# Antibody swaps against flagellar FliJ

The target is the flagellar FliJ protein from Listeriaceae.

Target sequence: MHDKDREIDSWNQRLRHVADDQYAKEREIRRQKQLLDEVDFVHNRNNRLFHELGSTWHRDREMAVFLDTQRHEYQRQHFHVVDGMEEEQVRMEREKRALIEKESDYYAARRKVELGGEQV

Starting antibody Fv (VH and VL, each numbered sequentially): VH: EVQLVQSGAEVKKPGSSVKVSCKASGGTLSGYIISWVRQAPGQGLEWMGGINPMARIINYAQKFQGRVTITADESTSTAYMELSSLRSEDTAVYYCARMRFATGRGASWGQGTLVTVSS VL: NFMLTQPHSVSESPGKTVTISCTRSSGDFRYSLYYWYQQRPGSAPTTVIYRRRLRASGVPDRFSGSIDSSSNSASLTISGLKTEDEADYYCQSYDYFTSLGVFGGGTKLTVL

The two are predicted to dock like this:
């Protein structure tokens, strides 16, 4: 009786920690998604800027080549930034799934103690 | 998820024009590319062109350059595609699709609009 | 201009894994977005994979996308095949530098 109650309390504490970890991970994922939206907004505005500059300077060959080079370099760097953020998003989602699985395992372990090791 | 609602089916004669609408119900066009894609009977998907209303950038597939006009009205969250000088081979289902410009997130599709060109 | 080449059809048994390829004919593969769409008969397409490897909302984990830069190809992998996965699958590349979209010819997936 005392040993069973203490073991159930131990699993309840582990379940509380897993729930806290899940909440923290979900917040982290939401923040990353918000950051991606901010990057998308800035990139869209810069795309407009390069389009307008290209239109303004299309008859100046030296300026047109310069602006096109800057646009390509900007887009290259932005693509790499978003790829890094994509990798981080994939990692966070994988970690969230692992926490969900961990919680399921802990519920099963607690139920086993509650039932005295018998399978229903 | 935003719903893209397109205008109804149309039957047109060769040489005429058709204008298809695409409304982002419960959403916006701002920050998105709106693409127009068609599918002839028994055929694959064919990209016609797209508009980025925020950047005021419009691109057309070379095949449709000169016959297609894509516009957007941000106040009504509605994009339009007009195809002129219709031929029988323009008989197809016309789809709109919406995707976030930089990330590509949220690519949603309209239900499609059948345009039949027959004499 | 470039083309995207997909196999015309693939088939596999329920519970197995299938991979659908999408090969780009030319140009710089590194700075393009890649999408995978599912289309059931009589229905509009729906997005499965966006950007390159990210699953659209509501898409099961058994769908995955991958990129192989050395072969200029993208792949859609469907594990644990279900009969409901029987559909046409299209890849699309949105070329970041030209701002043009290009579709593959489509692949008919049959689940036997």
């Amino acid at each position: 009786m005392h040993d069973k109650d203490r073991e159930i309390d131990s699993w309840n504490q582990r379940l509380r920690h897993v729930a806290d970890d899940q909440y923290a991970k979900e917040r982290e994922i939401r923040r990353q998604k918000q950051l991606l939206d901010e990057v998308d907004f800035v990139h869209n505005r810069n795309n407009r800027l390069f389009h307008e500059l290209g239109s303004t300077w299309h008859r100046d060959r030296e300026m047109a080549v310069f602006l096109d080079t800057q646009r390509h370099e900007y887009q290259r760097q932005h693509f790499h930034v978003v790829d890094g953020m994509e990798e981080e998003q994939v990692r966070m989602e994988r970690e969230k799934r692992a926490l969900i699985e961990k919680e399921s395992d802990y519920y099963a372990a607690r139920r086993k103690v509650e039932l005295g090791g018998e399978q229903v | 998820e935003v719903q893209l609602v397109q205008s109804g089916a149309e039957v047109k004669k060769p040489g005429s024009s058709v204008k298809v609408s695409c409304k982002a119900s419960g959403g916006t066009l701002s920050g998105y590319i709106i693409s127009w894609v068609r599918q002839a009977p028994g055929q694959g998907l064919e990209w016609m062109g797209g508009i980025n209303p925020m950047a005021r950038i419009i691109n057309y597939a070379q095949k449709f350059q000169g016959r297609v006009t894509i516009t957007a009205d941000e106040s009504t969250s509605t994009a339009y595609m007009e195809l002129s000088s219709l031929r029988s081979e323009d008989t197809a289902v016309y789809y709109c699709a919406r995707m976030r410009f930089a990330t590509g997130r949220g690519a949603s599709w309209g239900q499609g609009t059948l345009v039949t060109v027959s004499s | 201009n470039f083309m995207l080449t997909q196999p015309h059809s693939v088939s596999e048994s329920p519970g197995k894994t299938v991979t659908i390829s999408c090969t780009r004919s030319s140009g710089d593969f590194r700075y393009s977005l890649y999408y995978w769409y599912q289309q059931r008969p009589g229905s509009a397409p729906t997005t499965v994979i966006y950007r390159r490897r990210l699953r659209a909302s509501g898409v099961p984990d058994r769908f995955s996308g991958s990129i192989d830069s050395s072969s200029n190809s993208a792949s859609l992998t469907i594990s644990g095949l279900k009969t409901e996965d029987e559909a046409d699958y299209y890849c699309q590349s949105y070329d970041y530098f030209t701002s043009l979209g290009v579709f593959g010819g489509g692949t008919k997936l049959t689940v036997l």

All structures and binding effects here are model predictions, so experiments might show something different.

## Trial 1

Q: What does VH F101L with VL S32W do to binding?

A: Nothing notable; predicted binding holds steady. VH Leu101 keeps phenylalanine's contact with target His43 but loses Asn47. VL Ser32 only grazes target Phe79, and the larger tryptophan finds no lasting partner. The starting design remains the parent sequence, the best so far, on which the next trial builds.

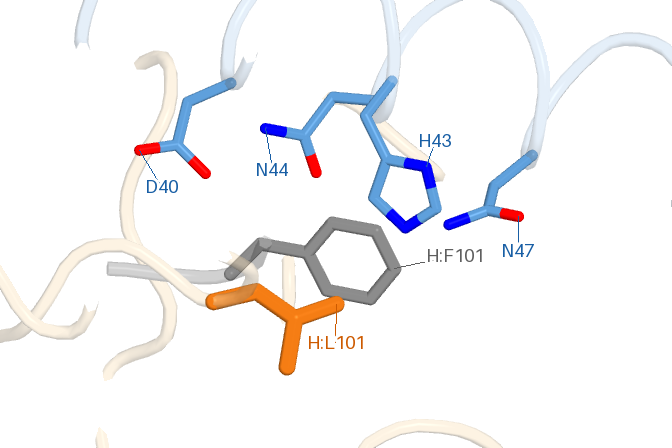
VH F101L, with the old side chain gray, the new one orange, and target Asp40, His43, Asn44 and Asn47 blue. In every panel, a dashed line is a polar contact in that particular model; the discussion ignores those that don't recur across predictions.

## Trial 2

Q: Is the variant with VH G31N and VH R100G likely to gain or lose affinity?

A: It is predicted to gain affinity. VH Asn31 merely brushes target Phe41, and VH Gly100 gives up arginine's contact with target Asp40. The antibody shifts, forming salt bridges from VL Arg51 to target Asp40 and from VL Arg53 to target Asp83. These charge pairs may explain the gain, though neither swap can be credited alone. Both enter the parent sequence.

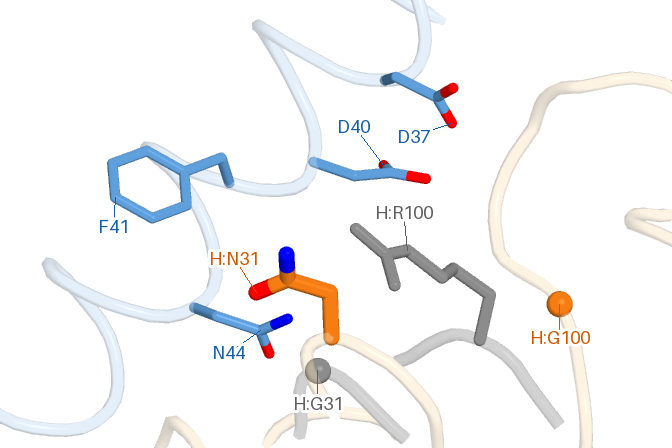
VH R100G and G31N, with target Asp37, Asp40, Phe41 and Asn44.

## Trial 3

Q: Is VH I33L with VH F101N harmful or helpful to the complex?

A: Neither; the prediction is roughly neutral. VH position 33 has no lasting target contact either way. VH Asn101 rests against target Asp37, whereas phenylalanine meets Asp40, so one contact may substitute for the other. Neither swap is kept.

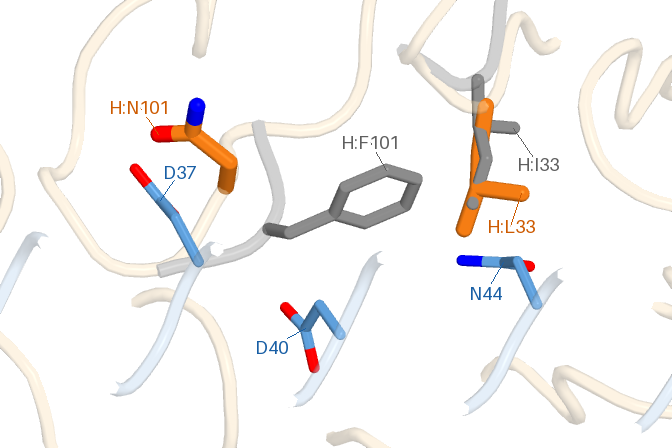
VH F101N and I33L, with target Asp37, Asp40 and Asn44.

## Trial 4

Q: Does VH F101A weaken or strengthen binding?

A: It weakens predicted binding. Phenylalanine lies against target Asp40, while alanine only skims that area. Nearby VH residues gain contacts, but VL Arg51 loses its salt bridge to target Asp40, and VL Phe97 its backbone hydrogen bond to target His51. The cost may therefore be indirect. The parent sequence stands.

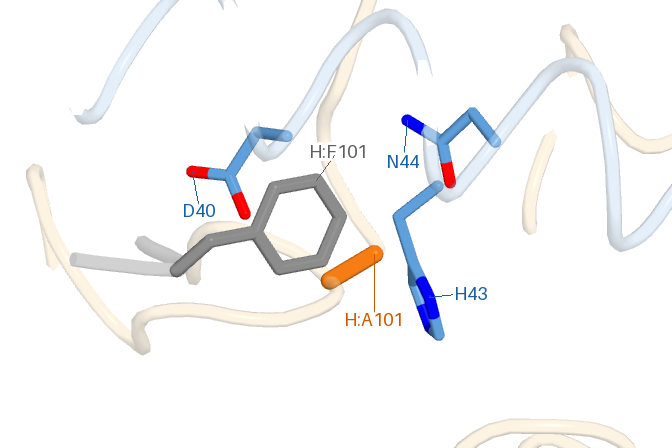
VH F101A, with the old binder laid onto the new pose beside target Asp40, His43 and Asn44.

## Trial 5

Q: True or false: VH A55G with VL R53Y would cost the antibody some binding.

A: True; the predicted loss is large. In the parent sequence, VH Ala55 scarcely reaches the target, while VL Arg53 forms salt bridges with target Asp83 and Glu86. Removing that charge is a plausible cause, but the variant cannot be placed reliably, so its contacts are unknown. Both swaps are dropped.

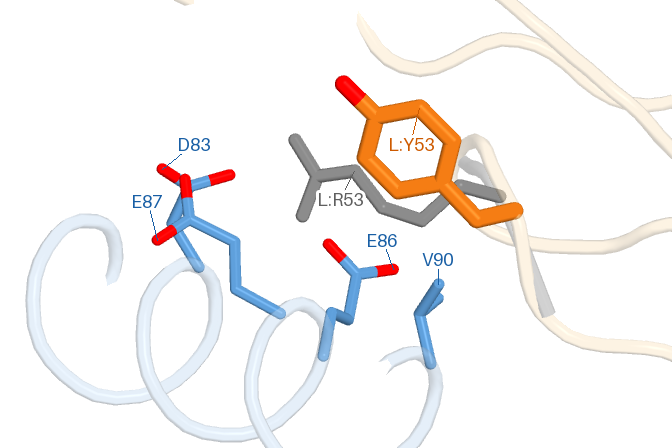
VL R53Y, with target Asp83, Glu86, Glu87 and Val90.

## Trial 6

Q: What does VH R56K with VL F97S do to binding?

A: It weakens modelled binding. VL Phe97 nestles against target Asn47, His51 and Arg71; serine trades these contacts for a hydrogen bond to Gln75. VH Lys56 keeps a positive charge near target Arg48 without arginine's close fit against it. Lost packing at either site could be responsible, and neither swap is kept.

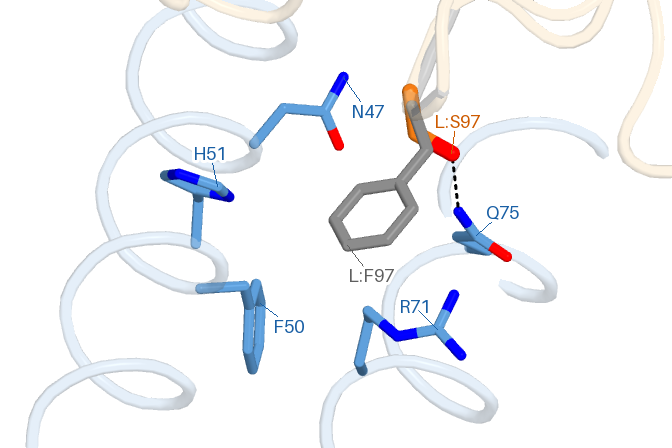
VL F97S, with target Asn47, Phe50, His51, Arg71 and Gln75.

## Trial 7

Q: Is the VL L54R variant likely to gain or lose affinity?

A: It is predicted to lose affinity. Leucine lies against target Glu86 and Gln89. Arginine makes a salt bridge to Glu86, but the antibody moves, breaking the bridges from VL Arg52 to target Glu86 and from VL Arg51 to target Asp40. The added charge may compete for an acid that already has partners. Leucine stays.

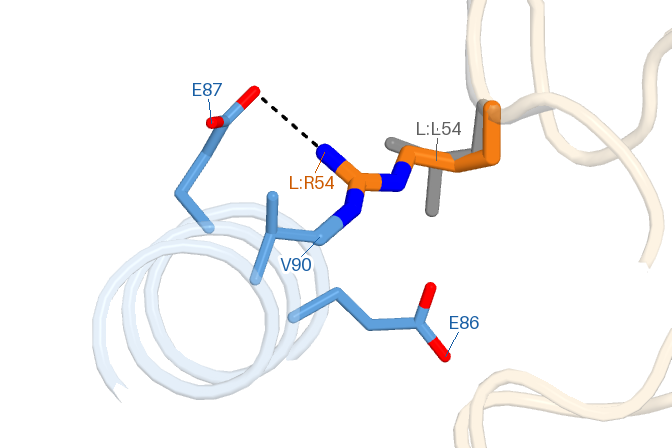
VL L54R, with the old binder laid onto the new pose beside target Glu86, Glu87 and Val90.

## Trial 8

Q: Is VH R56Y harmful or helpful to the complex?

A: Neither; it is computed to be roughly neutral. Tyrosine preserves the contact with target Arg48 and removes the neighboring positive charge. Since no gain follows, that repulsion may be mild. The parent sequence keeps arginine.

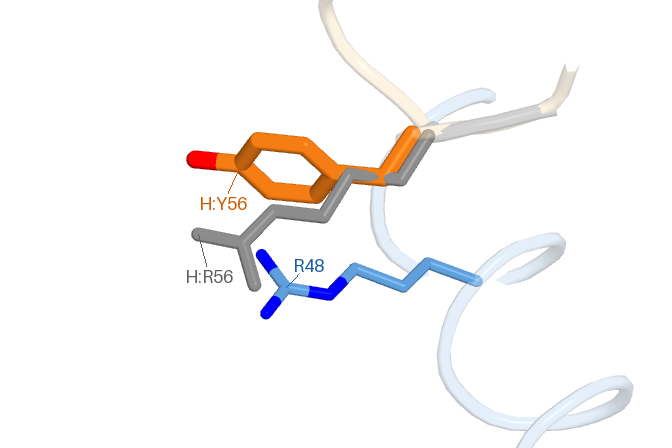
VH R56Y, with target Arg48.

## Trial 9

Q: Does VL R53H weaken or strengthen binding?

A: It greatly weakens predicted binding. Arginine pairs with target Asp83 and Glu86 and leans on Val90. Histidine, shorter and mostly uncharged, holds no lasting contact. The pose changes, and VL Arg51 and Arg52 also lose salt bridges, suggesting that VL Arg53 anchors its whole loop. The swap is dropped.

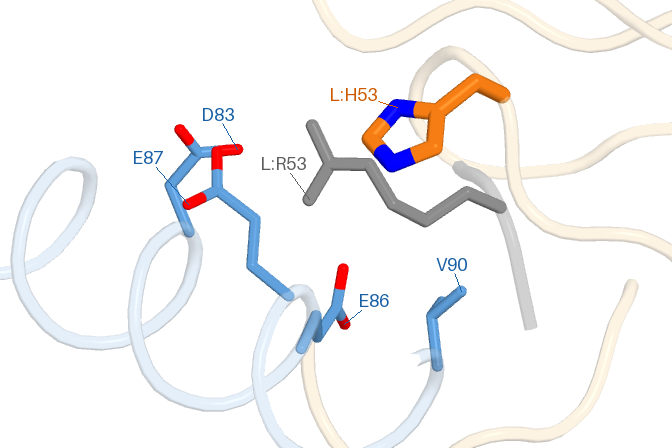
VL R53H, with target Asp83, Glu86, Glu87 and Val90.

## Trial 10

Q: True or false: VL R52N would cost the antibody some binding.

A: True; predicted binding falls. Asparagine keeps neither arginine's salt bridge to target Glu86 nor its contact with target Phe79. The antibody repositions, and VL Arg51 loses its bridge to target Asp40. New VH contacts apparently fail to compensate, and the parent sequence is unchanged.

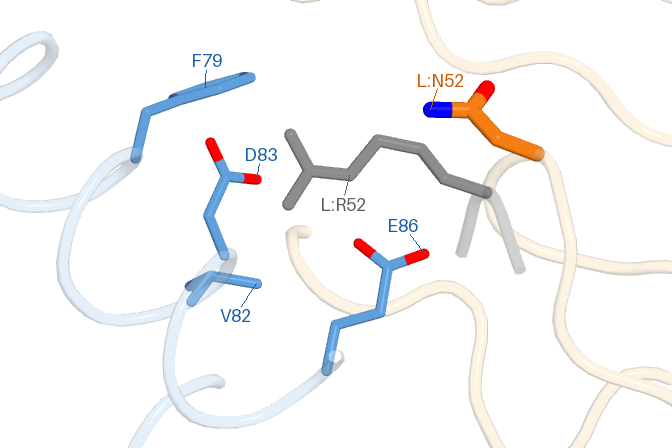
VL R52N, with target Phe79, Val82, Asp83 and Glu86.

## Trial 11

Q: What does VL F29I do to binding?

A: It strengthens predicted binding. Neither side chain touches the target consistently, so direct contact does not explain the gain. VL Leu33 now meets target Phe79, and VL Arg51 meets target Leu36, perhaps because the loops settle differently around the smaller residue. The swap joins the parent sequence.

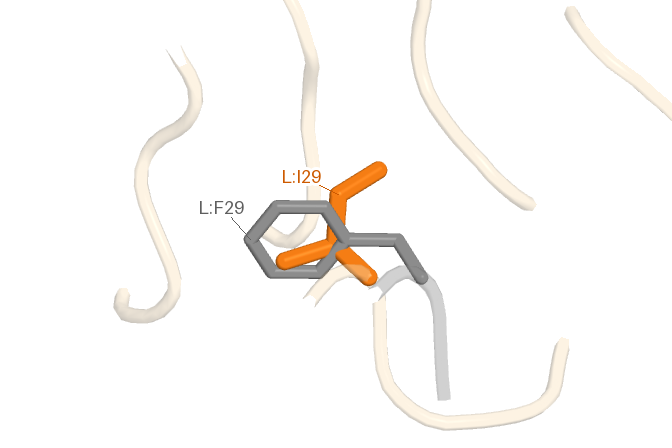
VL F29I, with no target residue near enough to draw.

## Trial 12

Q: Is the variant with VH F101A and VL Y31F likely to gain or lose affinity?

A: Likely neither; affinity is expected to hold. VL Phe31 sits against target Arg76 and Phe79 as tyrosine does, suggesting that the hydroxyl is dispensable. VH Ala101 gives up most of phenylalanine's contact with target Asp37, Asp40 and Phe41, yet the pair shows no net cost. Neither swap is kept.

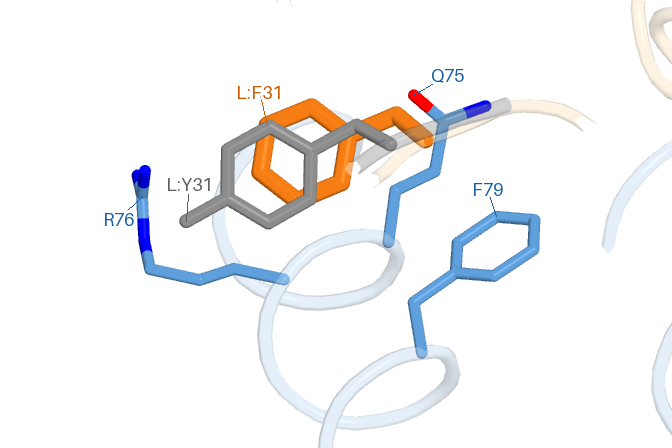
VL Y31F, with target Gln75, Arg76 and Phe79.

## Trial 13

Q: Is VH F101A with VL S32N harmful or helpful to the complex?

A: Helpful, the prediction says. VH Ala101 only brushes target Asp37 and Asp40, where phenylalanine fits closely, and VL Asn32 grazes target Phe79 much as serine does. VL Tyr31 gains contact with target Gln75, but VL Arg52 loses a bridge to target Asp83, so the contacts offer no clear explanation. VH F101A alone is unfavorable in trial 4, suggesting that its effect depends on context. Both swaps enter the parent sequence, with their separate contributions unknown.

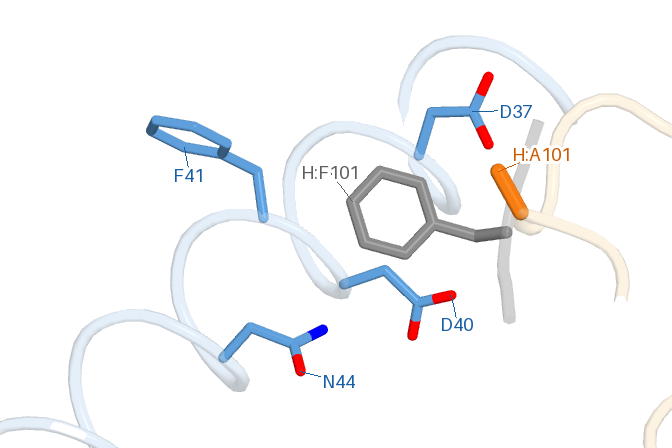
VH F101A, with target Asp37, Asp40, Phe41 and Asn44.

## Trial 14

Q: Does VH A102L with VH G104L weaken or strengthen binding?

A: It weakens computed binding. Both original residues touch the target only lightly. VH Leu102 reaches target Phe41 and VH Leu104 skims target Asp40, but VL Tyr96 loses its packing against Asp40, and VL Tyr31 against target Gln75. Added bulk in this VH loop may disturb the fit of VL. Both swaps are dropped.

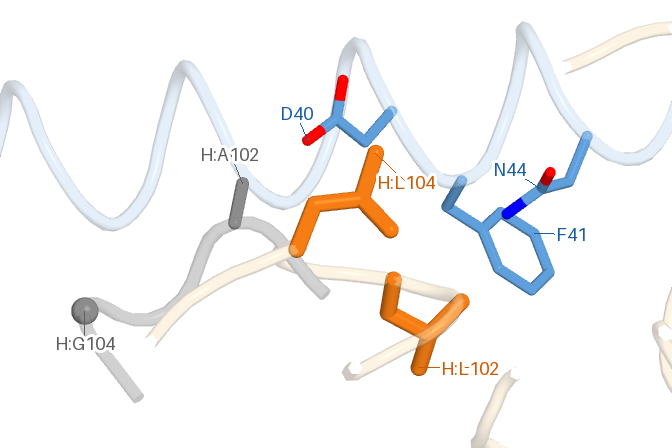
VH A102L and G104L, with the old binder laid onto the new pose beside target Asp40, Phe41 and Asn44.

## Trial 15

Q: True or false: VL R30D would cost the antibody some binding.

A: True; a loss is predicted. Either residue only grazes target Phe79. Although some contacts appear elsewhere, the bridges from VL Arg52 to target Glu86 and from VL Arg53 to target Glu87 disappear. Reversing the charge may unsettle this network indirectly. Arginine stays.

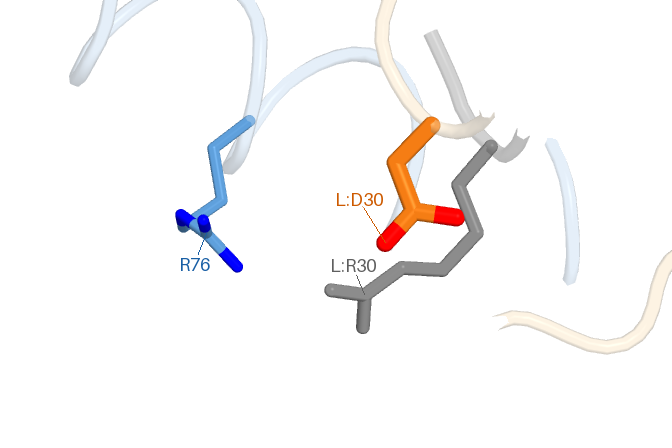
VL R30D, with target Arg76.

## Trial 16

Q: What does VH I34V do to binding?

A: Nothing notable; modelled binding holds steady. Neither of these similar hydrophobic residues stays in contact with the target. VL Arg52 regains a bridge to target Asp83 without evident benefit, and the parent sequence stands.

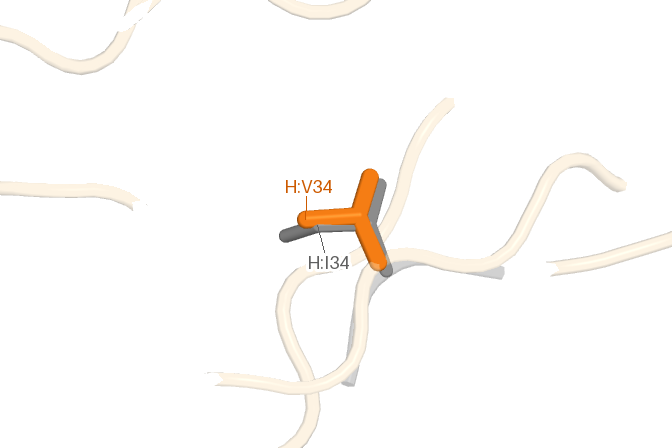
VH I34V, with no target residue near enough to draw.

## What the target wants

The best design comes from trial 13 and is predicted to bind far better than the start, with a confidently modelled interface. It carries VH G31N, R100G and F101A, plus VL F29I and S32N.

Final sequence: VH: EVQLVQSGAEVKKPGSSVKVSCKASGGTLSNYIISWVRQAPGQGLEWMGGINPMARIINYAQKFQGRVTITADESTSTAYMELSSLRSEDTAVYYCARMGAATGRGASWGQGTLVTVSS VL: NFMLTQPHSVSESPGKTVTISCTRSSGDIRYNLYYWYQQRPGSAPTTVIYRRRLRASGVPDRFSGSIDSSSNSASLTISGLKTEDEADYYCQSYDYFTSLGVFGGGTKLTVL

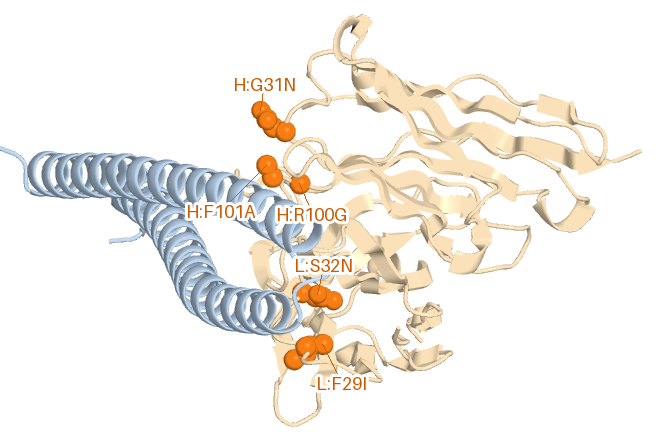
The whole final complex, with the target pale blue, the binder pale orange and side chains that differ from the start as orange spheres.

Above all, the predictions favor long, positive side chains facing the target's acidic helical surface. VL Arg51 pairs with target Asp40 and Glu86, VL Arg52 with Glu86, and VL Arg53 with Asp83, Glu86 and Glu87. Beside them, VL position 54 does better with leucine than with another arginine, while VL Asp61 pairs with target Arg97.

Aromatic rings supply much of the remaining interface: VL Tyr31 against target Gln75, Arg76 and Phe79; VL Tyr96 against target Asp40 and His43; and VL Phe97 against target Asn47, His51 and Arg71. VH adds hydrogen bonds from Asn52 to target Asn44 and from the Thr103 backbone to target Asp37.

The favored swaps leave little direct contact at their own positions, so they may work by helping these other residues settle. The predictions support keeping VH positions 100, 102 and 104 small, with position 101 depending on context. They argue against replacing VL Arg52 or Arg53, making VL position 30 acidic and, less certainly, removing the ring of VL Phe97.